Substitutions in an antibody Fv against HapK

The target is the REDY-like protein HapK from an Actinomycetes bacterium: MKIFVLYRLKDGVSFDTYKRWSLGEDQPTLRVHTDVARFSVYATTAADASTAPYDVVEEIEVADLEAWTRVTESSDVKALGPAFEGFVDPDSVCILLGEEIAE

The starting antibody Fv is: VH: QVQLKESGPGLVAPSQSLSITCTVSGFSLTSYGVNWVRQPPGKGLEWLGMIDNGGSTEYNSALKSRLSISKDNSKSQVFLKMNSLHTDDTARYYCARVRYLAMDYWGQGTTLTVSS VL: DIQMTQSPASLSASVGETVTITCRASGNVIFLLAWYQQKQGKSPQLLVYYAKNLADGVPSRFSGSGSGTQYSLKINSLQPEDFGSYYCQHGEDFPYTFGGGTKLEIK

A model of the two together, with the target as the first chain:
Amino acid sequence: MKIFVLYRLKDGVSFDTYKRWSLGEDQPTLRVHTDVARFSVYATTAADASTAPYDVVEEIEVADLEAWTRVTESSDVKALGPAFEGFVDPDSVCILLGEEIAE
Amino acid sequence: QVQLKESGPGLVAPSQSLSITCTVSGFSLTSYGVNWVRQPPGKGLEWLGMIDNGGSTEYNSALKSRLSISKDNSKSQVFLKMNSLHTDDTARYYCARVRYLAMDYWGQGTTLTVSS
Amino acid sequence: DIQMTQSPASLSASVGETVTITCRASGNVIFLLAWYQQKQGKSPQLLVYYAKNLADGVPSRFSGSGSGTQYSLKINSLQPEDFGSYYCQHGEDFPYTFGGGTKLEIK
């Protein structure tokens, strides 16, 4: 099961500071969790000259929604919350559950 | 257990250069960055700069022309060099591990006295 | 550069009292604020990160709060071992800066 988390950073937030936090704190925390099979974070830009609807796309692979709940309720992941709230425009947050379309 | 330990010359004459070594254990310098902080006698804390896990450096803007931070990952050592010392550089010098965009473990510090 | 203005500069209180130390940033630090305790002759120790998260081993009588440009450290039921100096530090961007410190003395 894939979890996609899409968001914009708040106006005035340094992307370099977000990137340092993402690489140094967020990604290592998620990747060591036993229920997380894969975690990738993408900085996104529009394919044309327009403003992209999202600045960041996260892709998390877990077994099921129960596994995802264990990840989000873990103390180490919850400790990321204040920093996430500081970086992220809360009105932009979109969470999608994805199943691969395959044979 | 995470530990950091500073080692320096103790006493240096004005206009000379300082070299302090931070030796770390319990973590890898390829996984964590290190900050340098100083504290003059009876005064507050002043951030000097940092080196991240990838080797990129940042410096206090007021001191940048005199500072150099480097590391040797294989020796678990981080180095602070400061040129053109003045008596105002007299302080206790700390290294501290980067976590949370802050400093979670600190060394005991080493005292530098700049005096003729 | 973001400057941190910490108040009060010194504070005396009795064991069992509740004290609050404040830190004001010259710009929005977006919860990227830490608190440190430094006892006389010792290294600083991390108390709080991300404005409100307690570091490992820090007693629950400590709490951090705030947002934007204004942050506080609260110590409930003050203990004799809590005396010393306290510093805030922002991590929003380089350079990192500390507040001027607060010396807490137990009456």

The site spans two largely helical stretches of the target. One presents Thr17, Arg20, Trp21 and Glu25, and the other Pro82, Ala83, Gly86 and Phe87. Antibody residues are marked heavy or light, and unmarked residues belong to the target. Numbering is sequential along each chain.

All structures and binding effects here are inferred by computation, and none is measured. Each mutant is built on and compared with the template, meaning the best design so far.

1. Problem: Imagine the starting design with heavy Ser31Arg + heavy Asp52Trp, in CDR-H1 and CDR-H2, where neither old residue steadily touches the target. How does its affinity compare? Solution: Predicted affinity is higher, and this mutant becomes the template. Heavy Arg31 meets Val32 and forms a salt bridge with Asp76, while heavy Trp52 lies against Arg20 and Gly24. Other contacts shift, and heavy Arg99 loses its salt bridge with Glu25. The longer side chains probably reach surface the short ones miss, though neither can be credited alone.

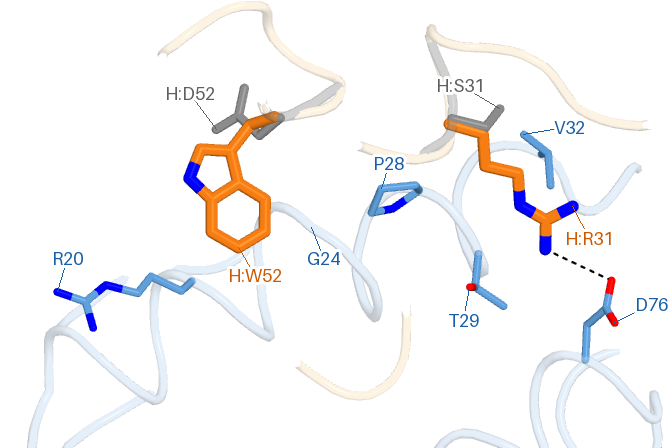
Heavy Ser31Arg + heavy Asp52Trp near target Arg20, Gly24, Val32 and Asp76, with the old binder laid onto the new pose, old side chains gray, new ones orange and target residues blue. In every panel, a dashed line is a polar contact in that particular model; only those that persist from model to model count as bonds in the text.

2. Problem: Heavy Asn53 in CDR-H2 grazes Leu23, Gly24 and Pro28. Heavy Leu101 in CDR-H3 touches Trp21 and hydrogen-bonds through its backbone to Glu25, while light Lys52 in CDR-L2 has no stable contact. How does heavy Asn53Phe + heavy Leu101Phe + light Lys52Asn change engagement? Solution: It strengthens modelled engagement, and all three substitutions are carried forward. Heavy Phe53 covers Leu23 and Gly24, heavy Phe101 nestles among Thr17, Arg20, Trp21 and Phe87, and light Asn52 finds no steady partner. Heavy Arg31 trades Asp76 for Pro28 and a hydrogen bond to the Gly24 backbone, and heavy Arg99 regains its salt bridge. Fuller packing by the rings is a plausible cause.

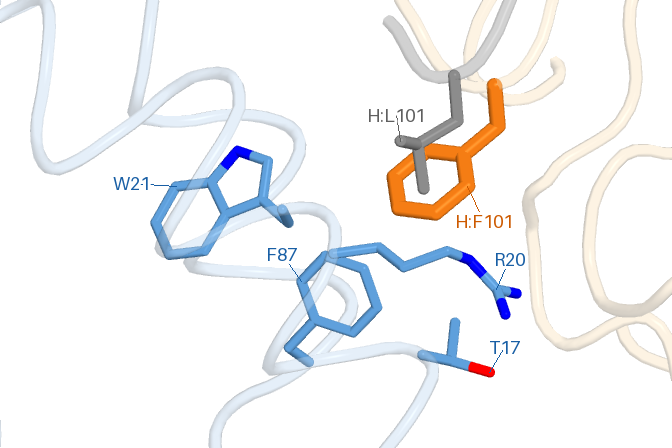
Heavy Leu101Phe with target Thr17, Arg20, Trp21 and Phe87.

3. Problem: Heavy Arg31 and heavy Phe101 hold the contacts just described, and light Asn53 in CDR-L2 rests on Pro82. What does heavy Arg31Ser + heavy Phe101His + light Asn53Tyr do to affinity? Solution: It lowers predicted affinity sharply, so the template stays. The mutant cannot be placed reliably on the target. Serine may be too short to reach Gly24 and histidine too polar beside Trp21 and Phe87, but the effects cannot be separated.

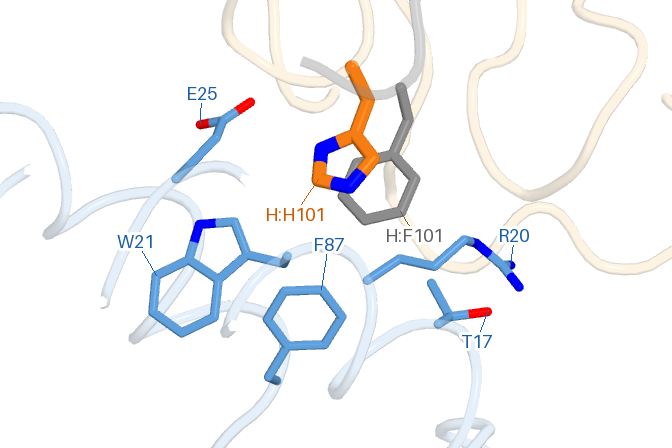
Heavy Phe101His with target Thr17, Arg20, Trp21, Glu25 and Phe87.

4. Problem: Heavy Trp52 leans on Arg20, which heavy Phe101 also touches. What does heavy Trp52Asp + heavy Phe101His do to binding? Solution: Binding is predicted to weaken greatly, and the pair is dropped. No dependable structure emerges. Although aspartate could in principle pair with Arg20, the result suggests that this patch prefers large, hydrophobic rings.

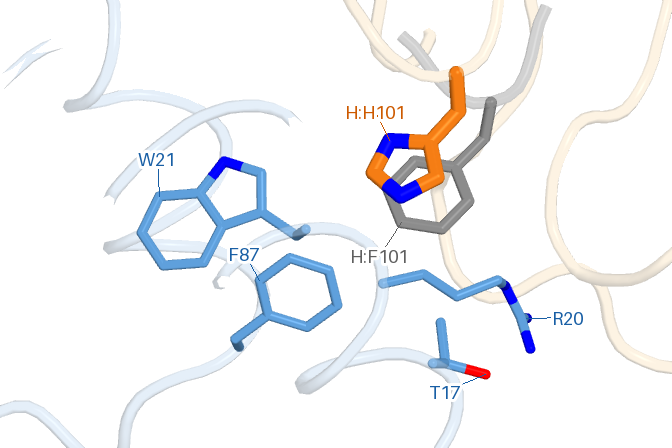
Heavy Phe101His with target Thr17, Arg20, Trp21 and Phe87.

5. Problem: Light Phe31 in CDR-L1 covers Ala83, Gly86 and Phe87, and light Phe94 in CDR-L3 touches Arg20. How does a version with light Phe31Asn + light Phe94Tyr compare? Solution: Its expected affinity is far lower, and the template stands. Its position on the target is uncertain. Putting a small polar amide over a nonpolar patch is a likely cost, though the added tyrosine hydroxyl may contribute.

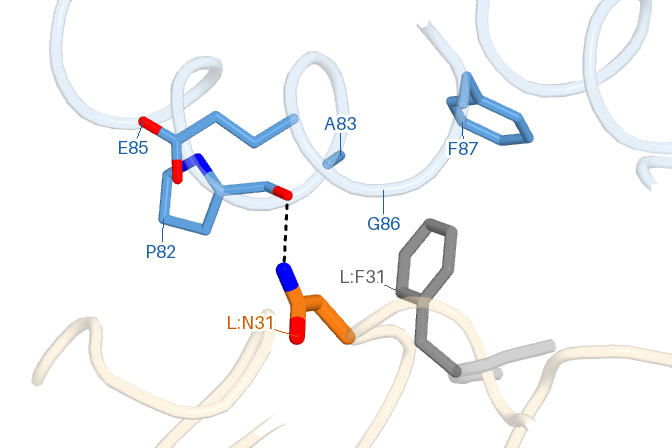
Light Phe31Asn with target Pro82, Ala83, Glu85, Gly86 and Phe87.

6. Problem: Light Asn53 sits against Pro82. How does light Asn53Val alone change engagement? Solution: Computed engagement strengthens, and this mutant becomes the template. Light Val53 touches the same proline and gains no new partner. A nonpolar side chain probably suits the hydrocarbon ring better than an amide, whose hydrogen-bonding needs that ring cannot meet.

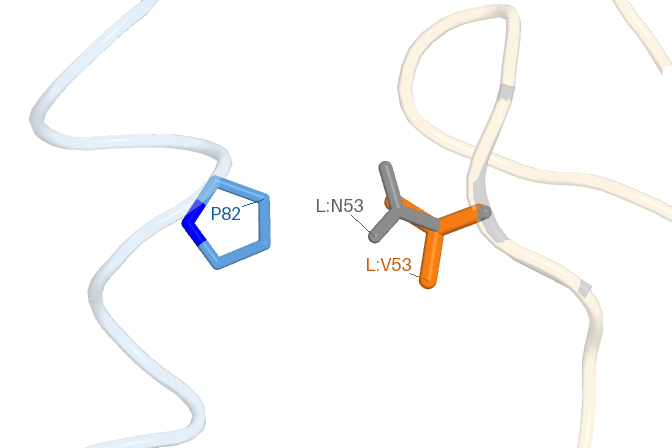
Light Asn53Val with target Pro82.

7. Problem: Light Leu32 in CDR-L1 contacts Phe87. What does light Leu32Phe do to affinity? Solution: It lowers predicted affinity steeply, so leucine stays. The complex is too uncertain to show new contacts. Light Ile30, light Phe31 and heavy Phe101 already surround Phe87, so there may be no room for another rigid ring.

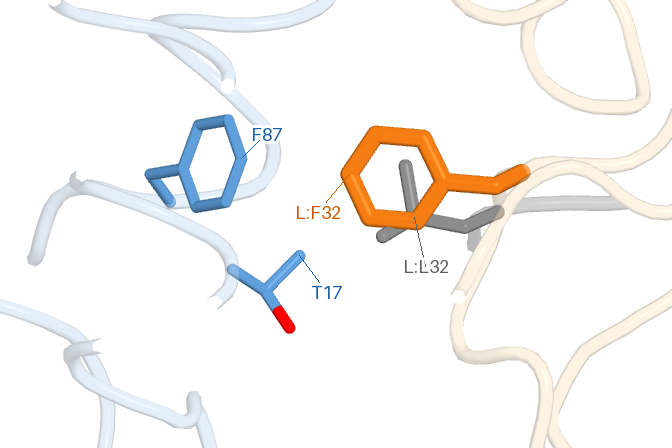
Light Leu32Phe with target Thr17 and Phe87.

8. Problem: Heavy Phe53 lies on Leu23 and Gly24. Light Glu92 in CDR-L3 hydrogen-bonds to Thr17 through its side chain, and to Thr17 and Arg20 through its backbone. What does heavy Phe53Ile + light Glu92Tyr do to binding? Solution: Modelled binding is much weaker, and neither substitution is kept. Heavy Ile53 loses steady contact. Light Tyr92 keeps the backbone bonds, touches Thr17 and bonds to the backbones of Gly12 and Ser14, but lacks the side-chain bond to Thr17. These gains apparently fail to repay the losses.

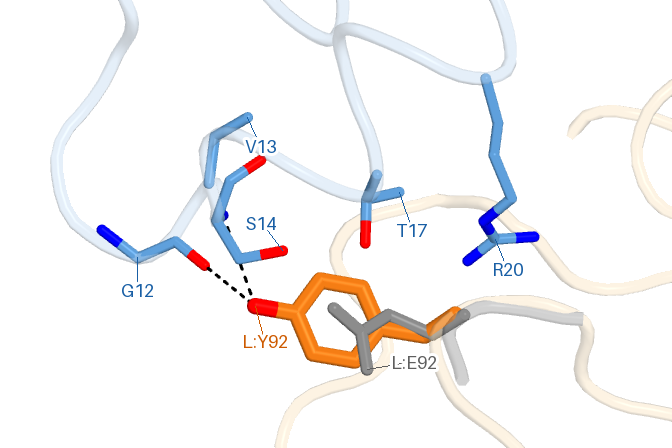
Light Glu92Tyr with target Gly12, Val13, Ser14, Thr17 and Arg20.

9. Problem: Heavy Phe101 contacts Thr17, Arg20, Trp21 and Phe87, and light Val53 contacts Pro82. Imagine heavy Phe101Met + light Val53Arg. How does affinity compare? Solution: It is predicted to be far lower, leaving the template in place. Heavy Met101 retains only Trp21, while light Arg53 still meets Pro82. Light Asp93 gains a salt bridge with Arg20, but heavy Arg31 lets go of Gly24 and Pro28. Flexible methionine may fill the space less well than a ring, and a charge beside proline may add to the cost.

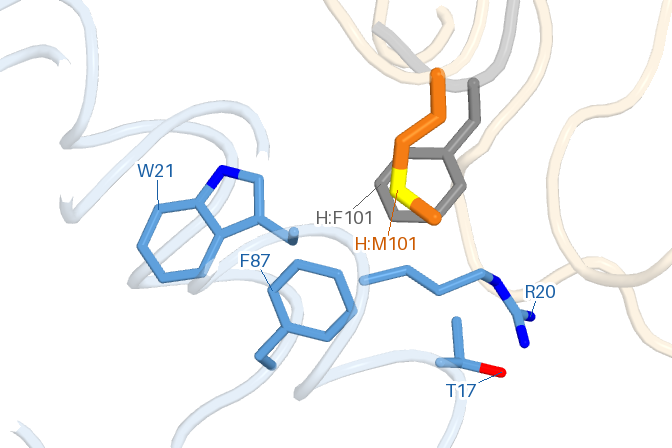
Heavy Phe101Met with target Thr17, Arg20, Trp21 and Phe87.

10. Problem: Heavy Arg31 hydrogen-bonds to the Gly24 backbone and rests against Pro28. How does heavy Arg31Trp change engagement? Solution: It greatly weakens predicted engagement and is discarded. Heavy Trp31 still touches Pro28 but loses the hydrogen bond. Bulk seems a poor replacement for a flexible donor that can reach a backbone carbonyl.

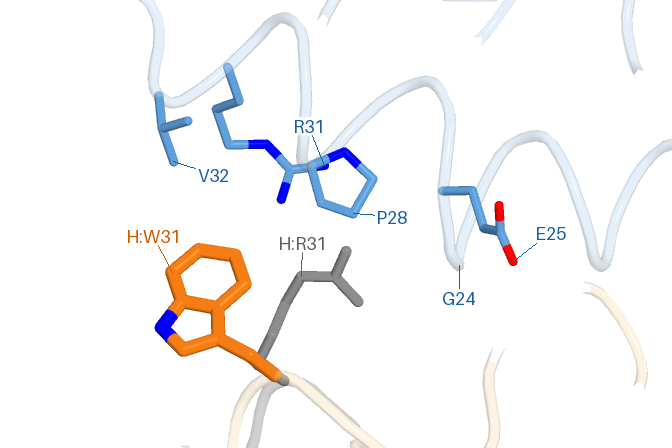
Heavy Arg31Trp with target Gly24, Glu25, Pro28 and Val32.

11. Problem: Starting from the same contacts with Gly24 and Pro28, what does heavy Arg31Leu do to affinity? Solution: It lowers computed affinity, so arginine stays. Heavy Leu31 makes no lasting contact, which again points to a need for reach and a hydrogen-bond donor. The contacts do not explain why leucine costs less than tryptophan.

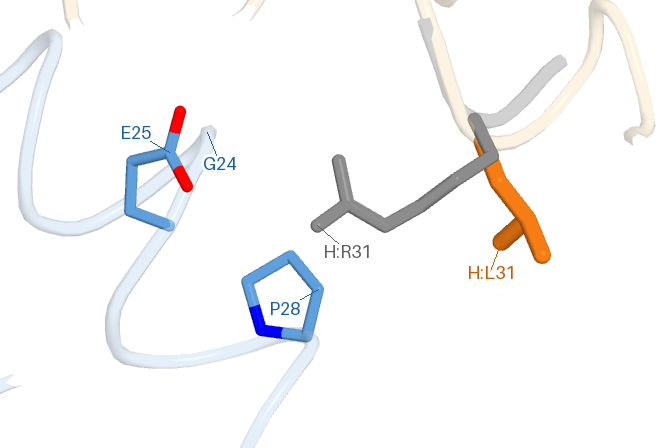
Heavy Arg31Leu with target Gly24, Glu25 and Pro28.

12. Problem: Heavy Arg31 holds Gly24 and Pro28. In CDR-H3, heavy Arg99 forms a salt bridge with Glu25, and the backbone of heavy Tyr100 bonds to that same residue. What does heavy Arg31Asn + heavy Arg99Tyr + heavy Tyr100Asn do to binding? Solution: Expected binding falls sharply, and the template is retained. Heavy Asn31 has no steady contact, heavy Tyr99 only brushes Glu25, and heavy Phe53 slips off Leu23. Heavy Asn100 preserves the backbone bond. Losing both arginines' polar contacts is the likely cause, though no substitution is isolated.

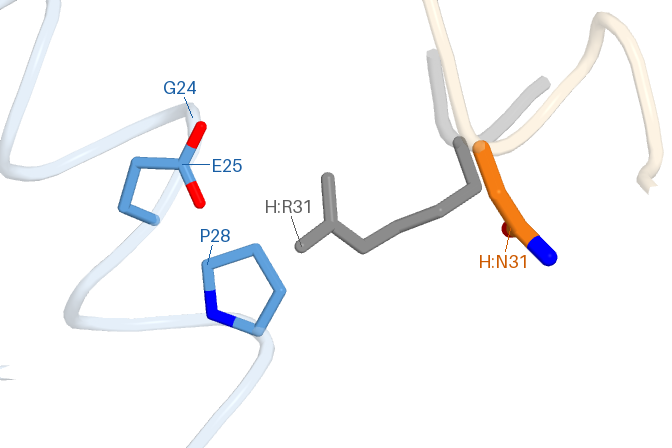
Heavy Arg31Asn with target Gly24, Glu25 and Pro28.

13. Problem: Heavy Phe101 sits among Thr17, Arg20, Trp21 and Phe87, light Tyr50 in CDR-L2 touches Ala83, and light Glu92 bonds to Thr17 and Arg20. How does a version with heavy Phe101Ile + light Tyr50Phe + light Glu92Asn compare? Solution: It has far lower predicted affinity and is set aside. Without a trustworthy bound structure, the cause remains open. Removing the heavy Phe101 ring and shortening light Glu92 could both loosen the fit around Thr17.

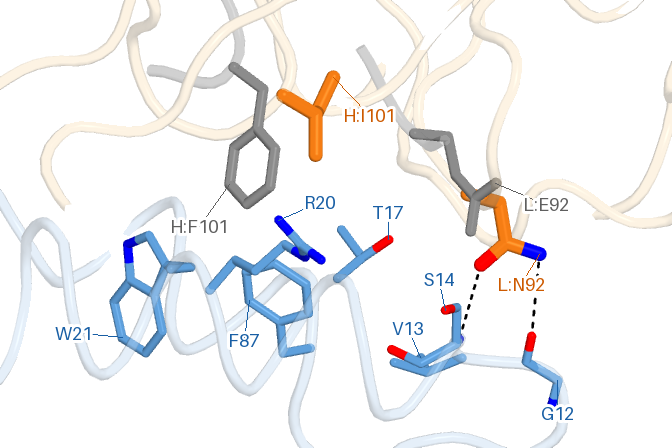
Light Glu92Asn + heavy Phe101Ile with target Thr17, Arg20, Trp21 and Phe87.

14. Problem: Light Asn28 in CDR-L1 just skims Gly12, while light Glu92 bonds to Thr17 and Arg20. How does light Asn28His + light Glu92Trp change engagement? Solution: Modelled engagement weakens greatly, and the template holds. Light His28 has no stable partner. Light Trp92 spreads over Gly12, Val13, Ser14 and Thr17, but its only remaining hydrogen bond runs from its backbone to Thr17. Light Ile30 also loses Phe87. Wider coverage of this target loop apparently does not offset those losses.

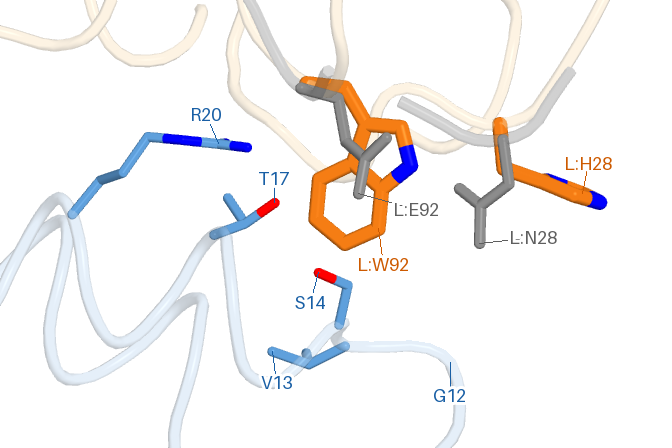
Light Glu92Trp + light Asn28His with target Gly12, Val13, Ser14, Thr17 and Arg20.

15. Problem: Light Val29 in CDR-L1 makes no steady contact with the target. What does light Val29Ile do to affinity? Solution: It leaves predicted affinity about unchanged, and the template keeps valine. Light Ile29 also stays off the target, so the extra carbon is probably absorbed without disturbing the interface.

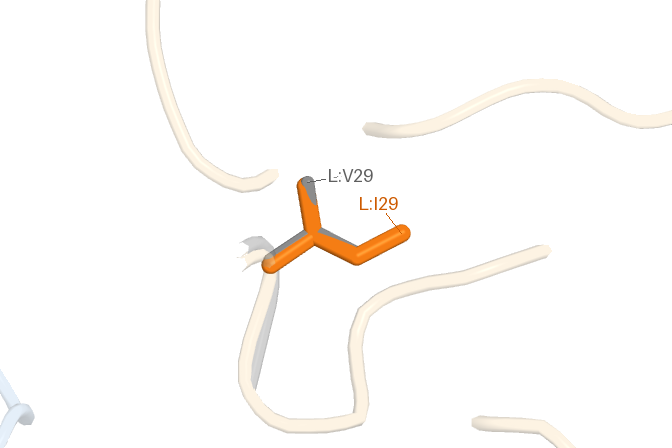
Light Val29Ile, with no target residue near enough to draw.

16. Problem: Heavy Phe53 covers Leu23 and Gly24, and light Phe31 covers Ala83, Gly86 and Phe87. What does heavy Phe53Val + light Phe31Tyr do to binding? Solution: Computed binding is much weaker, and the pair is not kept. The mutant's placement is unreliable. Valine may be too short, much as isoleucine loses contact there, or the tyrosine hydroxyl may sit poorly on a nonpolar patch.

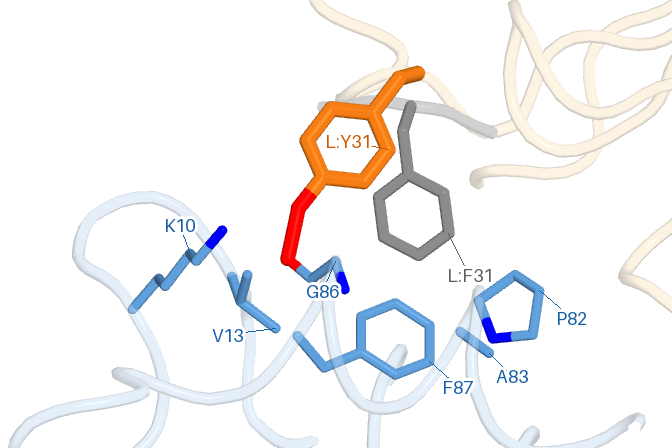
Light Phe31Tyr with target Pro82, Ala83, Gly86 and Phe87.

The best design overall is mutant 6: VH: QVQLKESGPGLVAPSQSLSITCTVSGFSLTRYGVNWVRQPPGKGLEWLGMIWFGGSTEYNSALKSRLSISKDNSKSQVFLKMNSLHTDDTARYYCARVRYFAMDYWGQGTTLTVSS VL: DIQMTQSPASLSASVGETVTITCRASGNVIFLLAWYQQKQGKSPQLLVYYANVLADGVPSRFSGSGSGTQYSLKINSLQPEDFGSYYCQHGEDFPYTFGGGTKLEIK

It carries heavy Ser31Arg + heavy Asp52Trp + heavy Asn53Phe + heavy Leu101Phe + light Lys52Asn + light Asn53Val. It is predicted to bind far better than the starting design, and its interface is modelled with confidence.

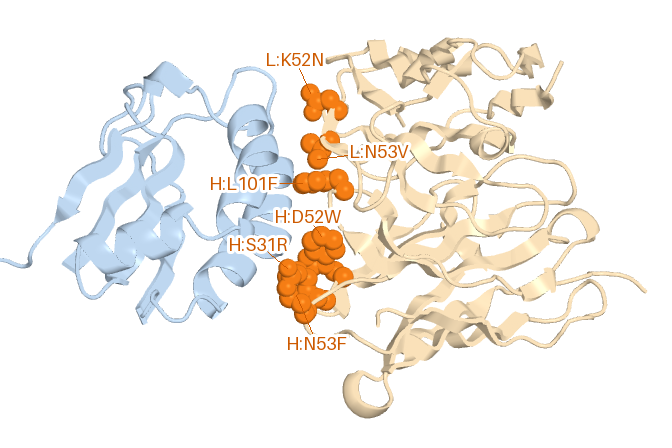
The whole final complex, with the target pale blue, the binder pale orange and side chains that differ from the start as orange spheres.

Against HapK, the predictions favor aromatic side chains on the helical surface: heavy Phe101 among Thr17, Arg20, Trp21 and Phe87, heavy Trp52 and light Phe94 on Arg20, heavy Phe53 over Leu23 and Gly24, and light Phe31 over Ala83, Gly86 and Phe87. They also favor keeping heavy Arg99 paired with Glu25 and light Glu92 bonded to Thr17. All of these preferences rest on combined substitutions. Single substitutions give firmer support to a long hydrogen-bond donor at heavy Arg31, a small nonpolar side chain at light Val53, and moderate bulk at light Leu32.

The predictions disfavor a ring in place of light Leu32, a hydrophobic replacement for heavy Arg31, and every tested combination that removes heavy Phe101 or heavy Phe53. Large rings in place of light Glu92 add contacts with the loop from Gly12 to Ser14, yet both mutants carrying them fare much worse, so new contacts should be weighed against the hydrogen bonds and packing given up.